A nanobody against a Lachnospiraceae TrmB-domain protein

The starting design is a 121-residue nanobody (VHH), modelled against a mostly helical surface of a transcription regulator TrmB N-terminal domain-containing protein from Lachnospiraceae.

Target sequence: MEDKIKNQIDIINNKIKELNSLYHIAANRSGISDGEIGIWSVLLRPKEEYSQQDLSELLSLPKQTVNSIISGLTKKGFVYLKHVSGTRNRKVICLTEEGLKYGTNHVKWIFDAEESVLEQTDLK

Starting binder: DVQLQESGGGSVQAGGSLTLSCTASGLSPSANLMGWYRQAPGKERELIATISRSGNPNYKDSVQGRFIITRDNTGDNTKSTVTLQMNRLKPEDTAVYYCNTIDFRTGTETWGQGTRVTVSS

A model of the two together, with the target as the first chain:
């Protein structure tokens, strides 16, 4: 019983090492940080509208980090902030057409790769 | 060291078909991703399809339904042949097509030399 849990931890740690390797390749290829990858994963497959605070909580990223990344994406023309009707200060993040094109061409491969890393996970 | 050999490029009329092949050797047996990219004249290289070691494919929307990527692994998963069947080709599919591998254990990326596909109207 104890050995089964130890083995599962080893499997998870090896998968984490492979994911970290993927993110280093992503940084070398496109200059995209781990934090930015996380933000793209939400923006390319949105379940709802997200504010910067929502992203910080969902991704466990500091608010300053999210703000810096979203600011950079805004300056590149990939996102914009949209005021939520009926609120004073709530803004949600939206992809532009250029942002969707960039994400599809330069970021989507990372999620394909994550699937490949995790497809042989045997955690029981 | 990973080595890639691409083949199967050429010229074809619009509506025709071509099959590209990429033979990889020296792969880590555990986890890797293989894929096809293309670069049209004056454009950025773009991802068109990926395929995992288990054969799970993903496609760019513009080729979904027309292109089929498949993968056959041998040599205790250290060798692979990845095939891209390209159907109903259009002049906008004209590009140099590149095979790519990503080895997750070593953190390395390898590119093929490219194979040219020309689709005439």
């Amino acid at each position: 019983m104890e050995d089964k849990i130890k083995n599962q931890i080893d499997i998870i740690n090896n998968k984490i090492k492979e994911l970290n390797s993927l993110y280093h390749i992503a940084a070398n290829r496109s200059g995209i940080s781990d934090g930015e990858i996380g933000i793209w994963s939400v923006l390319l497959r949105p379940k709802e509208e997200y504010s910067q605070q929502d992203l910080s909580e969902l991704l466990s990223l500091p608010k300053q980090t999210v703000n810096s990344i979203i600011s950079g994406l805004t300056k590149k023309g990939f996102v914009y902030l949209k005021h939520v009707s009926g609120t004073r200060n709530r803004k949600v993040i939206c992809l532009t057409e250029e942002g969707l094109k960039y994400g599809t061409n330069h970021v989507k491969w990372i999620f394909d790769a994550e699937e490949s890393v995790l497809e042989q996970t045997d955690l029981k | 060291d990973v080595q890639l050999q691409e083949s199967g490029g050429g010229s074809v009329q619009a509506g025709g078909s071509l099959t590209l092949s990429c033979t990889a050797s020296g792969l880590s047996p555990s986890a890797n991703l293989m894929g096809w990219y293309r670069q049209a004249p004056g454009k950025e290289r773009e991802l068109i399809a990926t395929i995992s070691r288990s054969g799970n494919p993903n496609y760019k929307d513009s080729v979904q339904g027309r292109f089929i990527i498949t993968r056959d692994n041998t040599g205790d998963n250290t060798k692979s042949t990845v095939t891209l069947q390209m159907n109903r080709l259009k002049p906008e599919d004209t590009a140099v097509y590149y095979c790519n591998t990503i080895d997750f254990r070593t953190g390395t990326e390898t590119w093929g030399q490219g194979t040219r596909v020309t689709v005439s109207s």

Numbering is sequential along each chain and follows no antibody scheme. In the binder's CDR3, Phe104 lies among target Glu18, Leu22, Ala113, Ser116 and Val117, while binder Glu109 pairs with target Arg29. CDR1 rests Leu33 against target Asp112, Ala113 and Ser116, and CDR2 hydrogen-bonds to an acidic stretch formed by target Asp112, Glu115 and Glu119. Nothing is measured here: structures and outcomes alike are computed.

1. With I102L and E109D in place, predicted binding falls sharply. In the starting CDR3, Ile102 leans on target Trp109 and Glu109 salt-bridges target Arg29. The variant cannot be placed reliably, so neither the altered branching nor the shorter acid can be singled out.

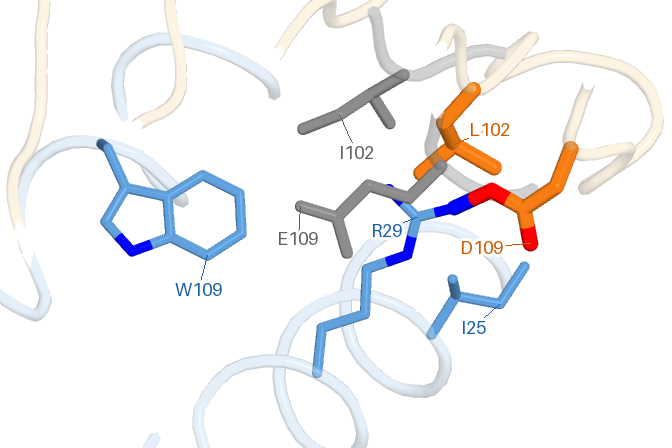
I102L and E109D near target Ile25, Arg29 and Trp109, with old side chains gray, new ones orange and target residues blue. Only one of the repeated predictions is pictured each time, with dashes for its possible hydrogen bonds; the description keeps to bonds found in a majority of the models.

2. The L33I and N58F variant is predicted to bind far less strongly, and its position is uncertain. Isoleucine moves a branch closer to the CDR1 backbone, while phenylalanine cannot reproduce the hydrogen bonds from CDR2's Asn58 to target Asp112 and Glu115. Either could matter.

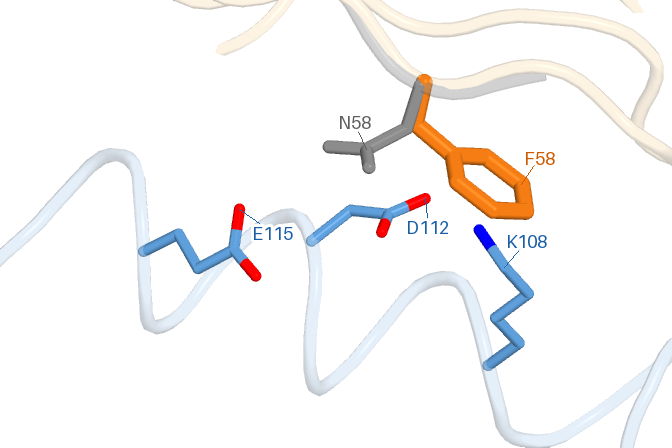
N58F overlaid on the earlier pose, beside target Lys108, Asp112 and Glu115.

3. Judged against the working design, S54T with F104G greatly diminishes predicted binding. No dependable pose emerges. Threonine keeps the hydroxyl that binder Ser54 offers target Glu119, whereas glycine removes the whole Phe104 ring, making lost packing the likelier cause.

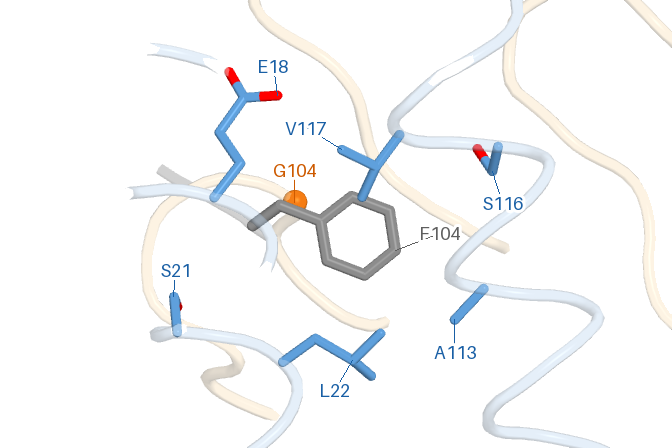
F104G overlaid on the earlier pose, among target Glu18, Ser21, Leu22, Ala113, Ser116 and Val117.

4. The modelled interaction between the target and the A31R and E109W variant suffers badly. CDR1's Ala31 only grazes target Glu18, and tryptophan cannot replace the charge that binder Glu109 presents to target Arg29. Without a trustworthy pose, added bulk and lost charge both remain possible causes.

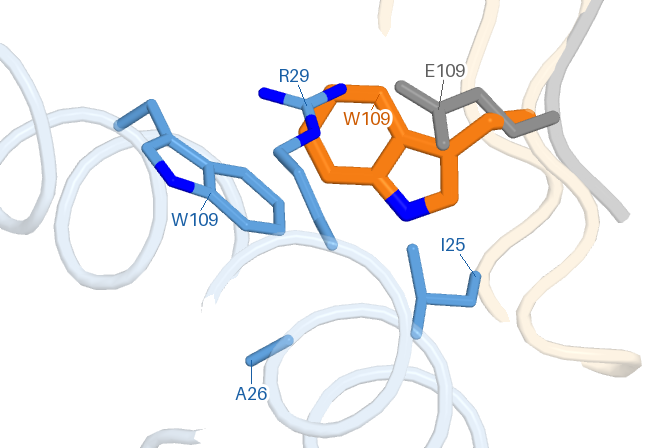
E109W overlaid on the earlier pose, near target Ile25, Ala26, Arg29 and Trp109.

5. L33F versus the working design: the predicted advantage goes to the variant, which is carried forward. Phe33 meets the same target residues as leucine (Asp112, Ala113 and Ser116), and its broad ring may cover them better. Binder Arg53 gains a salt bridge to target Glu18 and a backbone hydrogen bond to Ser116, though it nears the target's positive Lys15. Binder Asn32 and Thr50 lose their hydrogen bonds to the target.

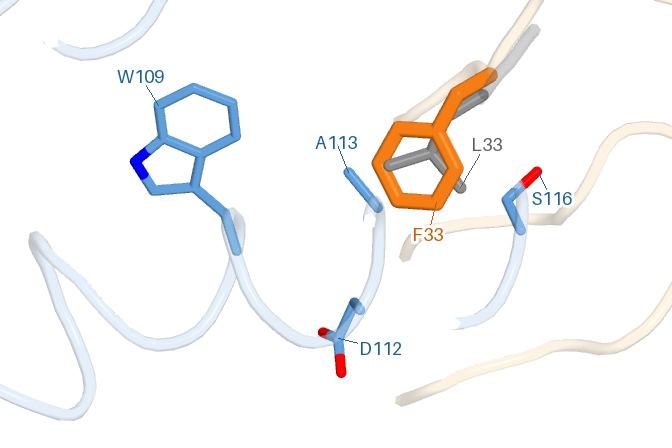
L33F beside target Trp109, Asp112, Ala113 and Ser116.

6. The prediction for F104M with E109P is severely impaired binding. Flexible methionine replaces the well-packed ring, while proline removes the acid facing target Arg29 and constrains the CDR3 backbone. The pose is unresolved, and the effects cannot be separated.

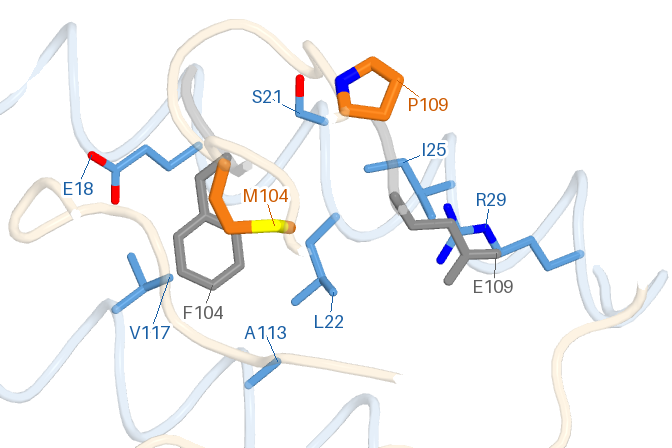
F104M and E109P with target Glu18, Ser21, Leu22, Ile25, Arg29, Ala113 and Val117.

7. With M34N and R53S in place, predicted binding stays about level, and neither is kept. Binder position 34 has no consistent target contact before or after. Ser53 retains the backbone hydrogen bond to target Ser116 but sheds arginine's other contacts, including both attraction to target Glu18 and proximity to Lys15, which may offset each other.

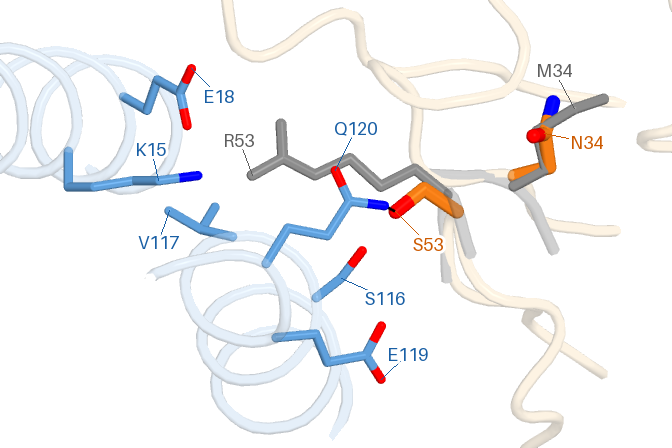
R53S and M34N with target Lys15, Glu18, Ser116, Val117, Glu119 and Gln120.

8. The N56R and E109D variant is expected to bind more strongly and becomes the working design. In CDR2, Arg56 trades asparagine's hydrogen bond to target Glu119 for a salt bridge to Glu115, a natural match for this acidic stretch. Asp109 preserves glutamate's contacts with target Ile25 and Arg29, and binder Asn100 gains a hydrogen bond to Arg29. Either mutation may contribute. Aspartate's acceptance here casts suspicion on I102L in round 1.

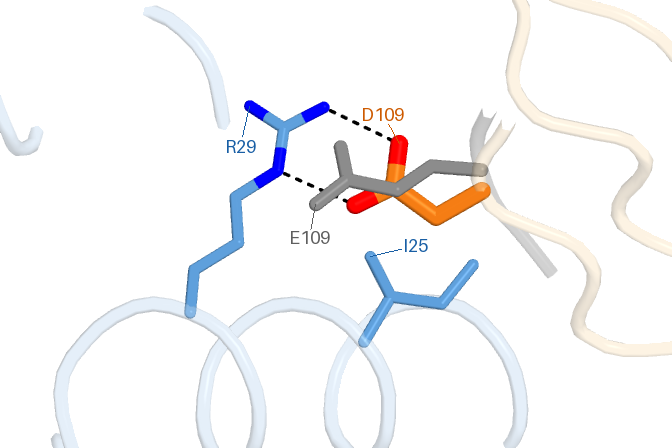
E109D beside target Ile25 and Arg29.

9. Judged against the working design, S52T with R53K improves predicted binding, and both are kept. Thr52 holds serine's contacts with target Ser116 and Glu119 and adds packing against Glu115 and Glu119, plausibly through its extra methyl. Lys53 gives up target Glu18 and Val117, still bonds to Ser116 and now lies against Glu119. Binder Asn32 regains its backbone bond to target Ser116, while binder Gly107 loses its bond to target Ser21. The gain belongs to the pair.

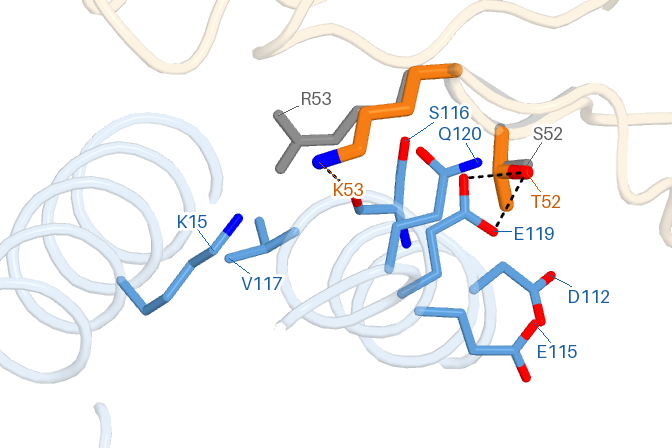
R53K and S52T among target Lys15, Asp112, Glu115, Ser116, Val117, Glu119 and Gln120.

10. The computed interaction between the target and the R56Y variant suffers greatly, leaving no reliable pose. Neutral tyrosine cannot form Arg56's salt bridge to target Glu115. Since neutral asparagine serves here in earlier designs, the rigid ring may also fit poorly.

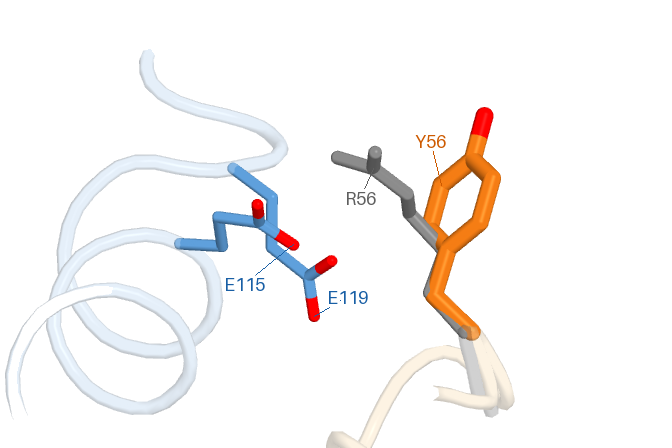
R56Y overlaid on the earlier pose, near target Glu115 and Glu119.

11. F33V with S54N versus the working design: the working design has a large predicted advantage. Val33 reaches target Ala113 but no longer Asp112 or Ser116. Asn54 keeps a side-chain hydrogen bond to target Glu119 but loses the backbone one. Binder Asn32 and Glu44 also lose hydrogen bonds, and new packing elsewhere apparently cannot compensate. The smaller side chain at 33 is a plausible cause, though it is not tested alone.

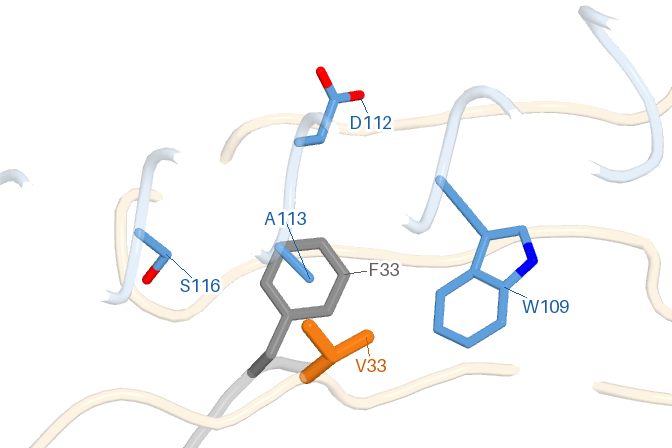
F33V beside target Trp109, Asp112, Ala113 and Ser116.

12. The prediction for S54T is essentially unaltered binding, so Ser54 stays. Threonine preserves the hydrogen bonds to target Glu119 and adds packing against Glu119 and Gln120 without evident benefit. This tolerance further implicates F104G in round 3.

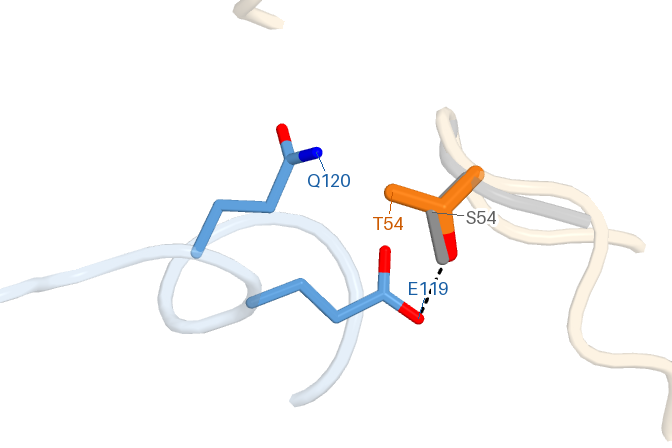
S54T beside target Glu119 and Gln120.

13. With G107E in place, predicted binding holds roughly steady, and the mutation is not adopted. CDR3's glycine only brushes target Ser21 and Ile25, whereas glutamate lies against them and hydrogen-bonds to target His24. The added contacts do not explain the flat result.

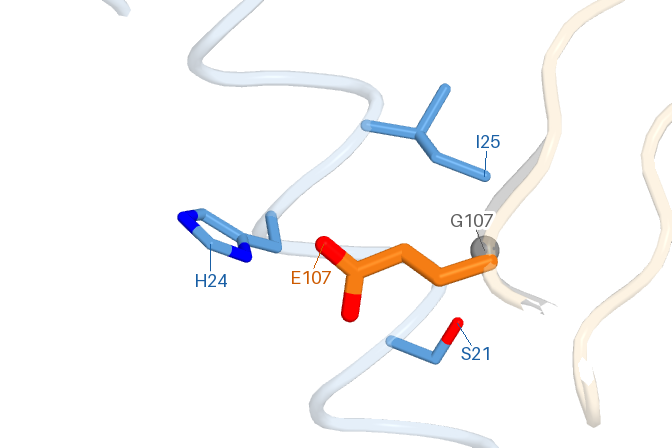
G107E beside target Ser21, His24 and Ile25.

14. The F104Y and D109N variant is predicted to bind far less strongly and has no settled pose. Tyrosine brings a hydroxyl into the partly nonpolar site around target Leu22, Ala113 and Val117, while asparagine removes the charge facing target Arg29. Both could be costly.

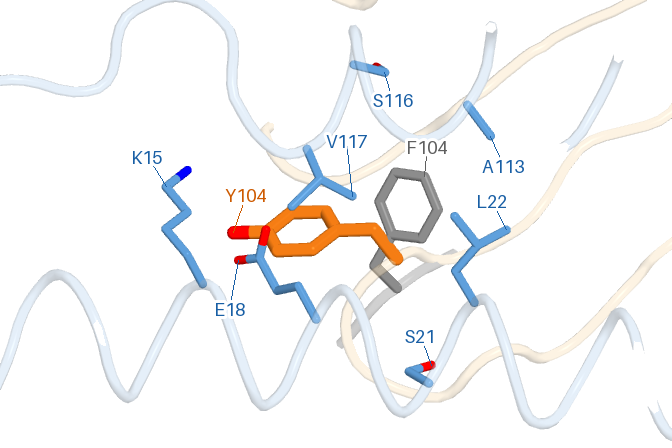
F104Y overlaid on the earlier pose, among target Lys15, Glu18, Ser21, Leu22, Ala113, Ser116 and Val117.

15. Judged against the working design, D109S diminishes predicted binding. Serine still hydrogen-bonds to target Arg29, but the salt bridge and the packing against target Ile25 disappear. Binder Gly107 recovers its bond to target Ser21, apparently too little to make up for them.

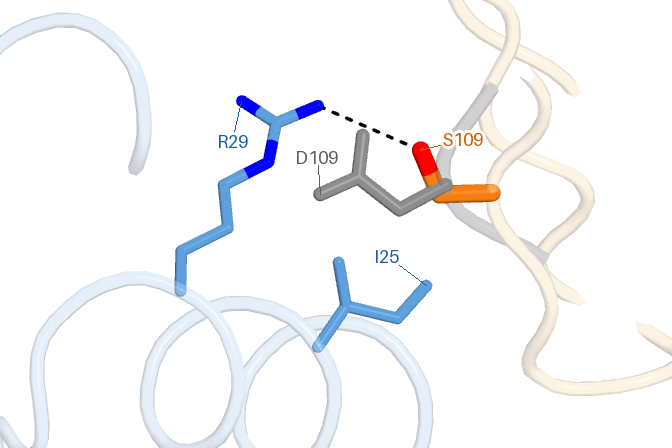
D109S beside target Ile25 and Arg29.

16. The modelled interaction between the target and the S54A and T108S variant is largely unaffected, and neither mutation is retained. Ala54 loses the hydroxyl bond to target Glu119 but keeps the backbone bond and rests against Glu119 and Gln120, suggesting that the hydroxyl is dispensable. Binder position 108 only skims target Ile25 either way.

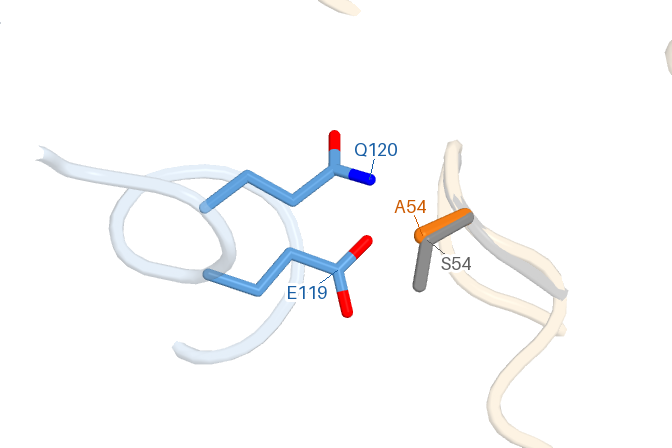
S54A beside target Glu119 and Gln120.

17. T50P versus the working design: predicted binding favors the working design. Proline sits against target Asp112, which threonine hardly reaches, and binder Lys53 and Asn58 gain hydrogen bonds. These contacts do not account for the loss, although proline may strain the backbone at the start of CDR2.

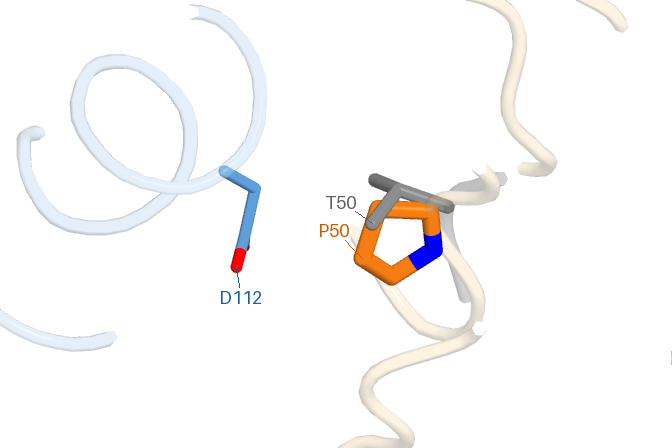
T50P beside target Asp112.

18. The prediction for F104L is impaired binding. Leucine keeps the packing against target Glu18 and Leu22 and the backbone bond to Ser21, but loses Ala113, Ser116 and Val117. Binder Thr50 regains a hydrogen bond to target Asp112, yet the larger ring seems necessary to span both helical segments.

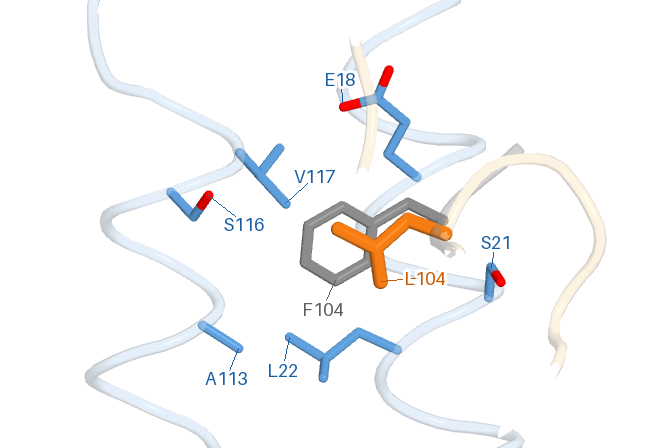
F104L among target Glu18, Ser21, Leu22, Ala113, Ser116 and Val117.

The best design overall comes from round 9 and carries L33F, S52T, R53K, N56R and E109D. Its interface is modelled with confidence, and it is predicted to bind far better than the start.

Final binder: DVQLQESGGGSVQAGGSLTLSCTASGLSPSANFMGWYRQAPGKERELIATITKSGRPNYKDSVQGRFIITRDNTGDNTKSTVTLQMNRLKPEDTAVYYCNTIDFRTGTDTWGQGTRVTVSS

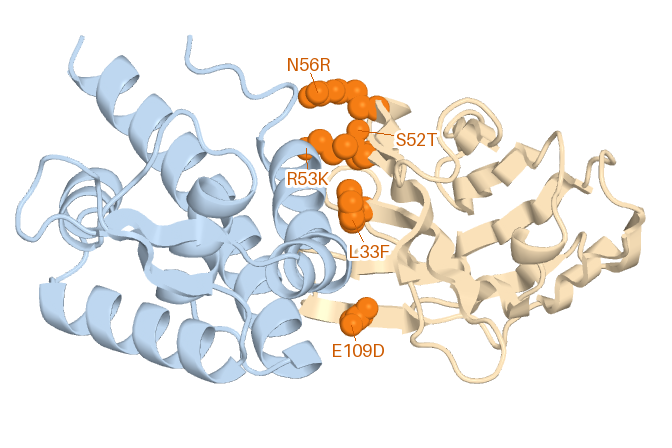
The final complex, with the target pale blue, the binder pale orange and side chains that differ from the start as orange spheres.

The predictions favor an aromatic center flanked by complementary charges. Binder Phe104 bridges the target's Glu18–Leu22 and Ala113–Val117 segments, and binder Phe33 covers target Asp112, Ala113 and Ser116. On one flank, an acid at binder 109 pairs with target Arg29, with binder Ile102 against target Ile25 and Trp109. On the other, binder Arg56 pairs with target Glu115, while Thr52 and Lys53, favored as a pair, engage target Ser116 and Glu119. Binder position 54 accepts serine, threonine or alanine, all of which keep the backbone bond to target Glu119.

The same predictions argue against replacing Phe104, neutralizing binder position 109, or placing tyrosine at 56 or proline at 50. Isoleucine or valine at 33, phenylalanine at 58 and leucine at 102 also warrant caution, though each is tested only alongside another mutation. Extra contacts at binder positions 54 and 107 bring no predicted gain.